The target is a bacterial ATP synthase epsilon chain, a small subunit in the central stalk of the enzyme that makes ATP. The binder is a 118-residue nanobody.

Target sequence: MKLQILTPKKVVLEEEIESITAPAKDGEITVLAHHTPLFTLLKEGIVKIKHDAKETFLSIGSGYLETDGKKVYLLVSSAYHQDEIDESELTKAHEEAKKKVKEAPTDKERHEAMATLRKSLIDIKLLQKVKKTKRSI

Starting nanobody: QVQLVQSGGGLVQAGGSLRLSCAASVRDFSTYIMGWYRQAPGKQRELVADINRRSMTIYADSGKGRFTISRDNAKNTVYLQMNRLKPEDTAVYYCHAFLWRDGIRSAWGQGTQVTVSS

Predicted complex (target, then binder):
Amino acid sequence: MKLQILTPKKVVLEEEIESITAPAKDGEITVLAHHTPLFTLLKEGIVKIKHDAKETFLSIGSGYLETDGKKVYLLVSSAYHQDEIDESELTKAHEEAKKKVKEAPTDKERHEAMATLRKSLIDIKLLQKVKKTKRSI
Amino acid sequence: QVQLVQSGGGLVQAGGSLRLSCAASVRDFSTYIMGWYRQAPGKQRELVADINRRSMTIYADSGKGRFTISRDNAKNTVYLQMNRLKPEDTAVYYCHAFLWRDGIRSAWGQGTQVTVSS
Repeated sequence: MKLQILTPKKVVLEEEIESITAPAKDGEITVLAHHTPLFTLLKEGIVKIKHDAKETFLSIGSGYLETDGKKVYLLVSSAYHQDEIDESELTKAHEEAKKKVKEAPTDKERHEAMATLRKSLIDIKLLQKVKKTKRSI
Repeated sequence: QVQLVQSGGGLVQAGGSLRLSCAASVRDFSTYIMGWYRQAPGKQRELVADINRRSMTIYADSGKGRFTISRDNAKNTVYLQMNRLKPEDTAVYYCHAFLWRDGIRSAWGQGTQVTVSS
């Protein structure tokens, strides 16, 4: 099954895969080869890809999933591959997001800062999954 | 650049119907995900419906069974048919285009007011 993951800037990933597990609006979904045609909303979260008995993880922003059973497209606002992890950058971004929520002067700015904080927690969760995988090898 | 020009809308009695139209000035219109969103005063913009390049659809619960999104790729136009309108459907309605060719881009129409009187 051919997968493409796209963001506004680039094609992030293009691979043959066995399955993809993604955070759909109403819960986590897994798409295998020969899945019935599907068009659904994605929320931000962790994507898991299986290929050759290996698992690969990405963090994504919101978007869409489209499939005809032969090809799968993830059209997302952002995607951060496990190989792009920089632990110090993620930790710094997380601490800055916490500070912005604490210091937000209005409810609007607090709401925006909370969204940024939520995304940073997803990215940290990705880091933890990669650390666990590398320790097992 | 994508330009979206909306038409339709206006004032209608509860239980009535309206059809919104959105014409896109683009090549390859058939490759876009098209959609309709709405925003009531003091509320966040919310999804009403999306339609992909295969004419597969997503509907928000609020209009499900009453609203129908469709596209005419020959005319570069997307439609929203709204039936059995309720006062709660009163909002500014926005056409949305989502392009992933050459990177993902989005564009919004100018908005049209829909007012449903009781």

The site is a largely hydrophobic face of the target's strands and adjoining loops. Binder I33, in CDR1, rests on target F39 and Y64. CDR2 covers target P37 through L41, Y64 and E66, while CDR3 reaches target L6, T7, P8, Y64 and L75. Numbering runs sequentially along each chain and follows no antibody scheme.

All structures and binding effects here are computed, and none is measured. Each candidate carries one or more swaps in the template, the best design so far.

## Candidate 1: M56R/I58V/I104Y

Relative to the template, M56R/I58V/I104Y is predicted to disfavor complex formation. In the template, binder M56 lies on target P37, L38 and F39, binder I58 on target F39, T40, L41 and Y64, and binder I104 on target T7 and P8. The swaps bring charge, a shorter chain and a ring to these nonpolar contacts. No reliable pose emerges, and their effects cannot be separated.

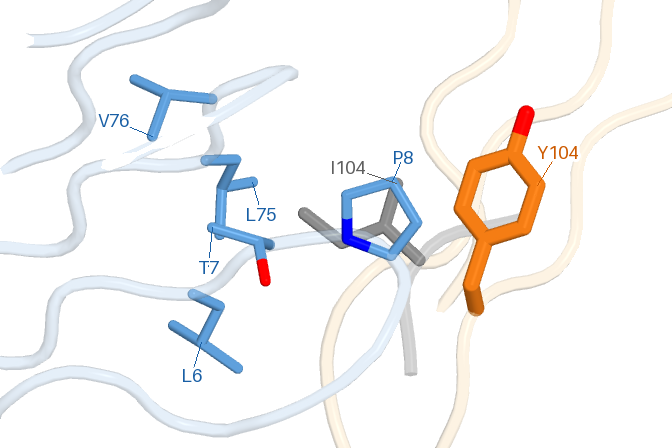
I104Y overlaid on the template's pose near target L6, T7, P8 and L75, with the old side chain gray, the new one orange and target residues blue. The close-ups each come from a single predicted structure, whose polar contacts are dashed; only those that persist from model to model count as bonds in the text.

## Candidate 2: N52Y/T57I/I104W

The N52Y/T57I/I104W variant performs worse than the template in the prediction. Binder N52 sits against target F39 and E66, while binder T57 only grazes target F39. Large rings at binder positions 52 and 104 may crowd the interface, but the placement is too uncertain to tell.

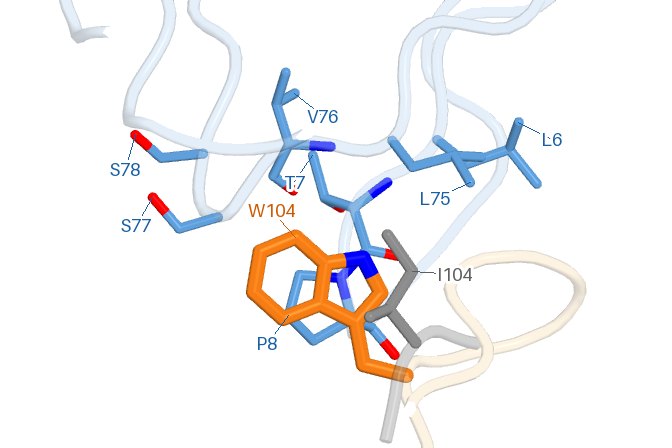
I104W overlaid on the template's pose near target L6, T7, P8 and L75.

## Candidate 3: N52V/I58V/F98Y

Predicted binding worsens with N52V/I58V/F98Y. The swaps remove an amide near target E66, shorten the contact with target L41, and add a hydroxyl to binder F98, which lies against target Y64 and L75. Any of these could explain why the complex no longer models reliably.

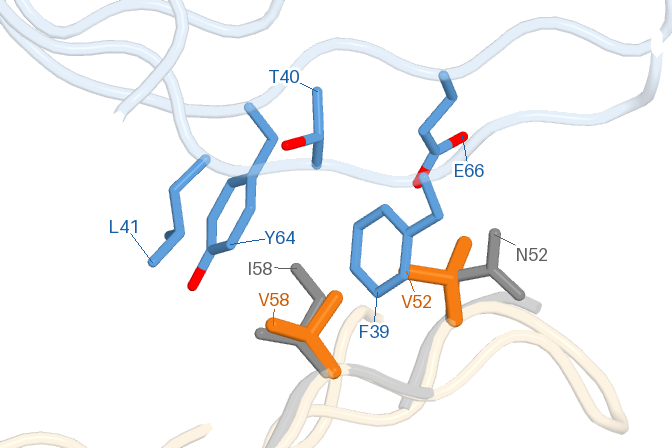
I58V and N52V overlaid on the template's pose near target F39, L41, Y64 and E66.

## Candidate 4: I104Y

For I104Y, computed affinity declines from the template's. This isolates a swap from candidate 1, and alone it leaves the pose uncertain. The spot beside target T7 and P8 may suit isoleucine's particular branched shape.

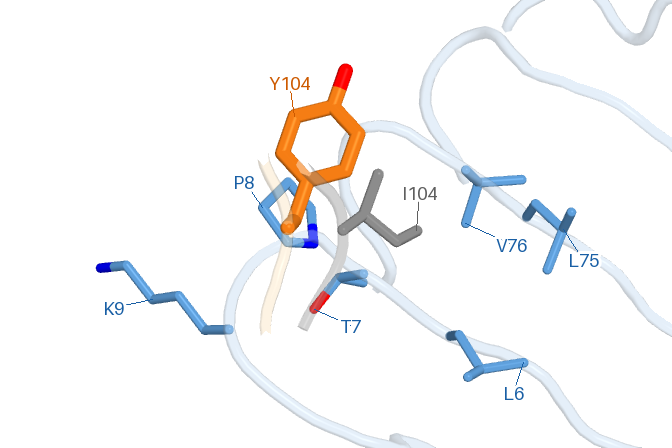
I104Y overlaid on the template's pose near target T7, P8, K9 and L75.

## Candidate 5: N52L

The N52L substitution reduces predicted affinity, and no dependable pose results. Leucine is close to asparagine in size but cannot hydrogen bond through its side chain. A compact amide plausibly suits the boundary between nonpolar target F39 and charged target E66.

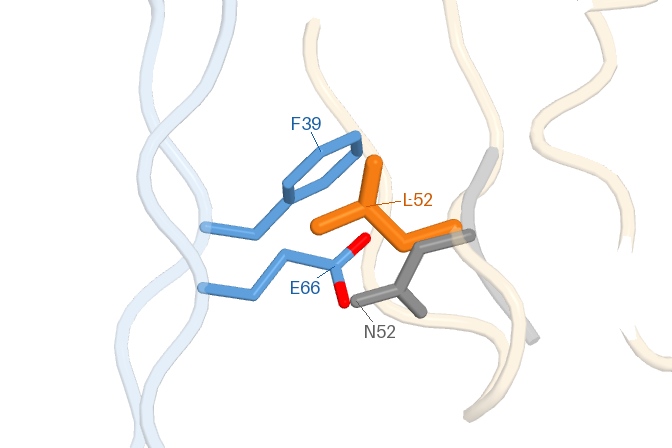
N52L overlaid on the template's pose beside target F39 and E66.

## Candidate 6: N52T/F98L/I104L

N52T/F98L/I104L seems to disfavor the modelled complex relative to the template. Binder position 52 stays polar, and positions 98 and 104 stay hydrophobic, yet the placement becomes unreliable. Shape may matter as much as chemical class, though no swap is isolated.

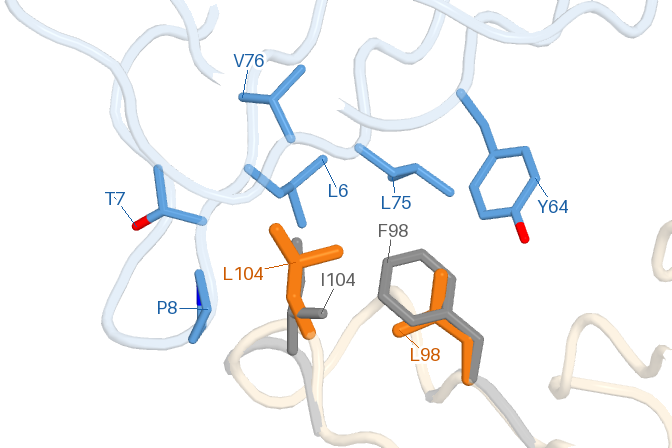
I104L and F98L overlaid on the template's pose near target L6, P8, Y64 and L75.

## Candidate 7: M56Q

The M56Q variant is predicted to perform worse than the template, and its pose is doubtful. Glutamine has roughly methionine's reach, so polarity is the likelier problem: target P37, L38 and F39 offer mostly nonpolar surface.

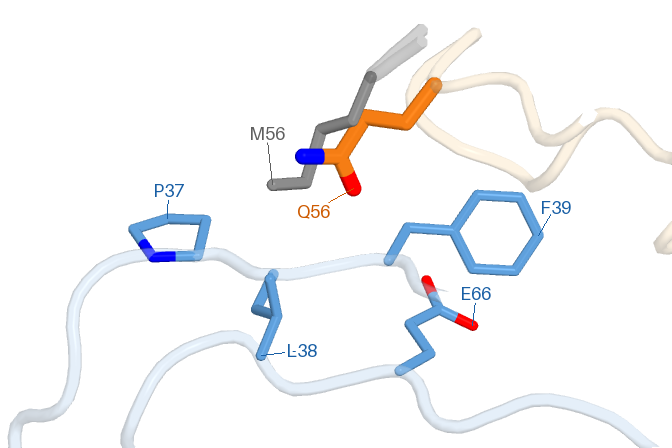
M56Q with target P37, L38, F39 and E66.

## Candidate 8: D50Q/R53F/I58L

Modelled binding worsens with D50Q/R53F/I58L. In the template, binder D50 touches target F39 and hydrogen bonds to target Y64, and binder R53 forms a salt bridge with target E66. Both charges go and binder position 58 changes its branching. Without a trustworthy pose, the cause stays open.

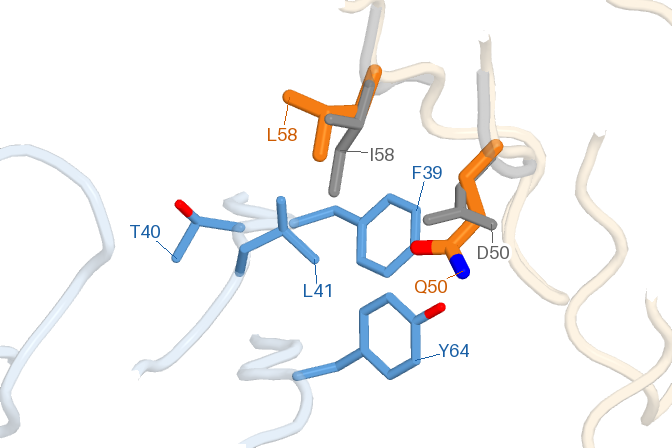
I58L and D50Q overlaid on the template's pose near target F39, T40, L41 and Y64.

## Candidate 9: I33T

With I33T, expected affinity falls below the template's, and the placement is unsure. Threonine keeps the branch but is smaller and polar, so it probably covers the rings of target F39 and Y64 less well.

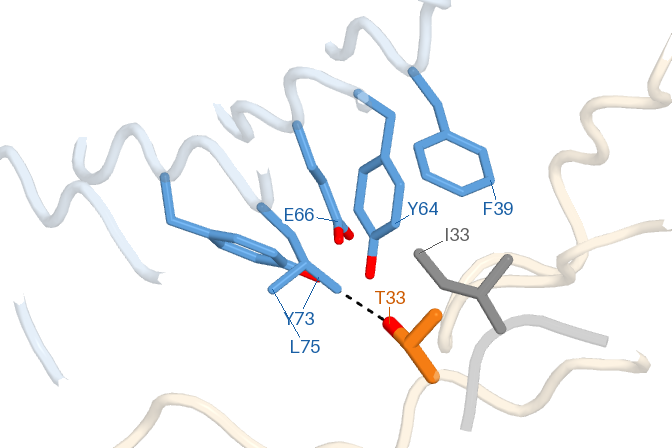
I33T with target F39, Y64, E66, Y73 and L75.

## Candidate 10: N52K/R53F/I58D

The N52K/R53F/I58D combination lowers predicted affinity and yields no convincing pose. Lysine could in principle replace binder R53 as a partner for target E66. However, aspartate at binder position 58 puts charge against target F39 and L41, a plausible but unisolated cost.

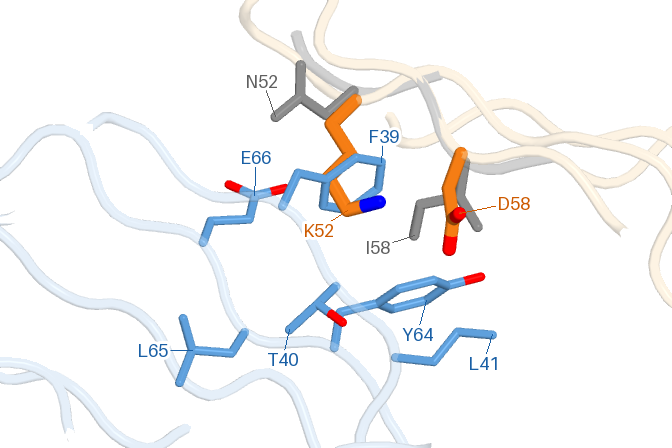
I58D and N52K overlaid on the template's pose near target F39, L41, Y64 and E66.

## Candidate 11: D50M

Relative to the template, D50M is predicted to favor complex formation. Methionine gives up the hydrogen bond to target Y64 but still contacts it and target F39. Burying a carboxylate against these rings probably costs more than the bond repays. Elsewhere, binder D61 gains a salt bridge with target K25, and binder I104 reaches target K9 and K10. This candidate becomes the template.

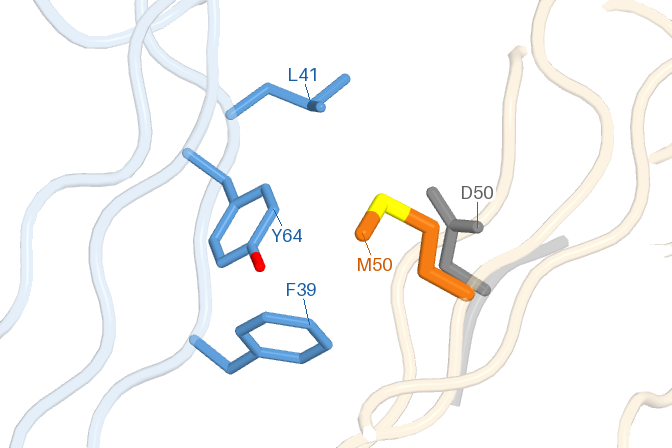
D50M with target F39, L41 and Y64.

## Candidate 12: R53S/F98T/W100R

The R53S/F98T/W100R variant outperforms the template in the prediction. Binder S53 loses the salt bridge to target E66 and has no steady contact. Binder T98 only brushes target Y64 and L75, whereas phenylalanine rested on the latter.

Binder R100 keeps tryptophan's contacts with target L6 and Y73, adds target L75, and takes over the bridge to target E66. Arginine suits such a mixed surface, with a hydrocarbon stem and a charged tip. Binder I104 trades target K9 and K10 for target L6 and T7, forming a backbone-to-backbone hydrogen bond with T7. The gain belongs to the swaps as a set, and they join D50M in the template.

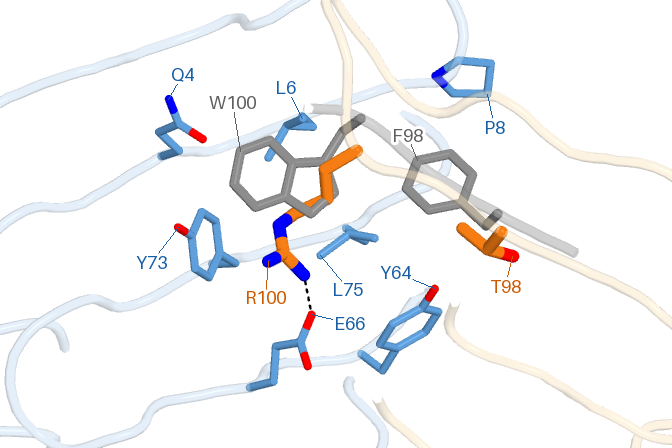
W100R and F98T with target L6, Y64, E66, Y73 and L75.

## Candidate 13: M50D

Predicted binding worsens sharply with M50D. Restoring aspartate beside target F39 and Y64 leaves no reliable pose. This supports the inference that these rings prefer a nonpolar partner, even with the other swaps present.

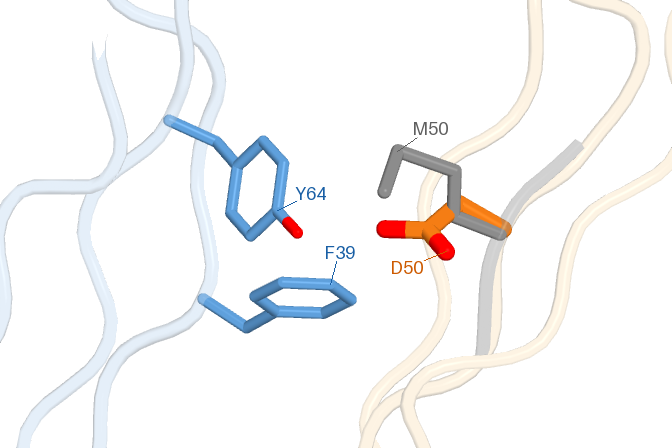
M50D overlaid on the template's pose beside target F39 and Y64.

## Candidate 14: I104R

For I104R, computed affinity drops far below the template's. Binder I104 nestles among target L6, T7, P8 and L75, whereas arginine holds no steady contact and the backbone bond to target T7 disappears. Binder R100 also loses target L6 and L75, suggesting that isoleucine helps seat the surrounding loop.

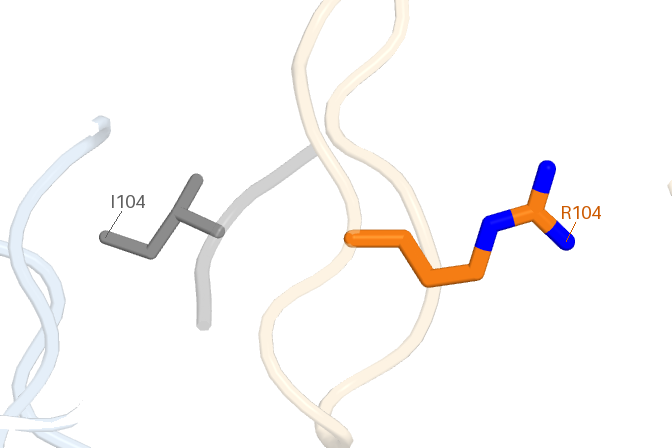
I104R with the old binder overlaid on the new pose, where no target residue is close enough to draw.

## Candidate 15: M50E/R54Y/I104V

The M50E/R54Y/I104V combination greatly reduces predicted affinity, leaving the pose unresolved. Glutamate returns an acid to target F39 and Y64, echoing candidate 13. But valine also shrinks binder position 104, and tyrosine replaces binder R54, which skims target P37 and D68, so the acid may not act alone.

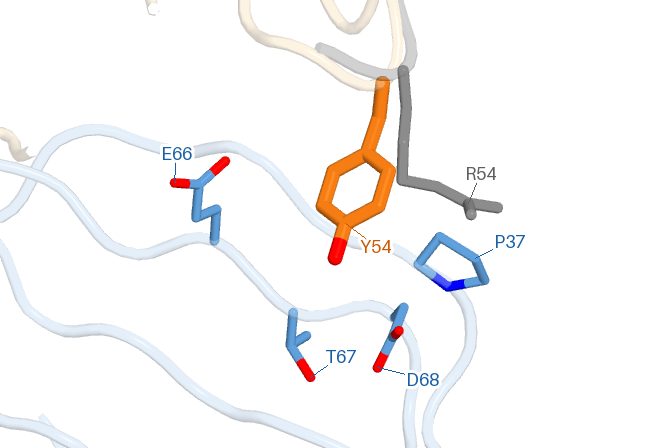
R54Y overlaid on the template's pose near target P37, E66, T67 and D68.

## Candidate 16: I51W/N52F/I104L

I51W/N52F/I104L seems to strongly disfavor the modelled complex relative to the template. Binder I51 hardly meets target F39, but binder N52 lies against it and hydrogen bonds to target E66, which phenylalanine's side chain cannot do. Added bulk and altered branching at binder position 104 may also contribute. No credible pose is found.

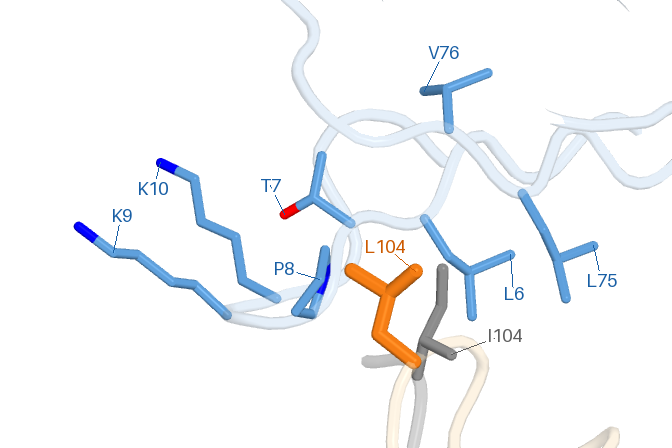
I104L overlaid on the template's pose near target L6, T7, P8 and L75.

## Candidate 17: R100N

The R100N variant is predicted to perform worse than the template. Asparagine hydrogen bonds to target Y64 and contacts it and target Y73, but loses target L6, L75 and the salt bridge to E66. Binder I104 also loses its backbone bond to target T7. Arginine's reach and charge both appear useful here.

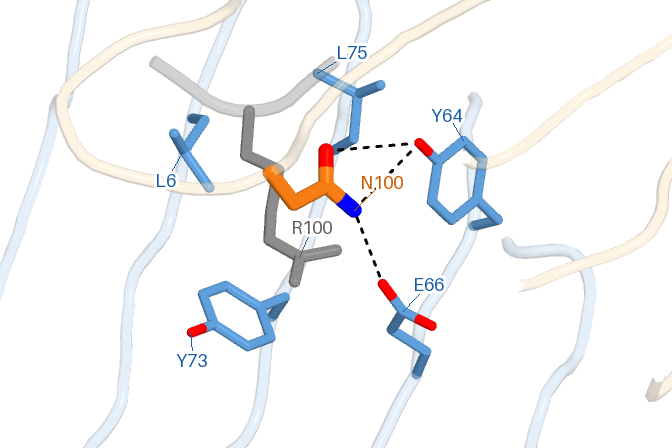
R100N with target L6, Y64, E66, Y73 and L75.

## What the target wants

The best design is candidate 12, carrying D50M/R53S/F98T/W100R. It is predicted to bind far better than the start, with moderate confidence in the modelled interface.

Final nanobody: QVQLVQSGGGLVQAGGSLRLSCAASVRDFSTYIMGWYRQAPGKQRELVAMINSRSMTIYADSGKGRFTISRDNAKNTVYLQMNRLKPEDTAVYYCHATLRRDGIRSAWGQGTQVTVSS

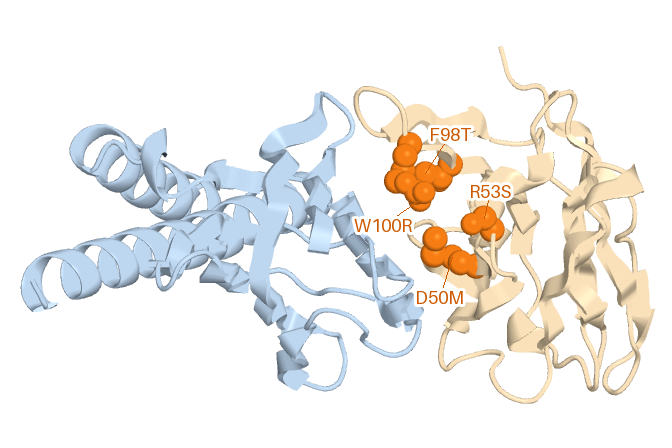
The whole final complex, with the target pale blue, the binder pale orange and side chains that differ from the start as orange spheres.

The predictions favor nonpolar cover over target P37 through L41 and Y64, supplied by binder I33, M50, M56 and I58, with help from framework L47. Binder I58 is never swapped alone, so its requirements are less certain. They also favor isoleucine at binder position 104, against target L6, T7, P8 and L75, with its backbone bonded to T7.

For target E66, the favored partners are a compact amide at binder position 52 and a long, positive side chain at 100, the latter arriving with small residues at 53 and 98. In the framework, binder D61 pairs with target K25 and binder Q44 hydrogen bonds to target H111, though neither is tested.

The predictions argue against acids at binder position 50, polar replacements at 33 or 56, leucine at 52, tyrosine or arginine at 104, and a short neutral side chain at 100.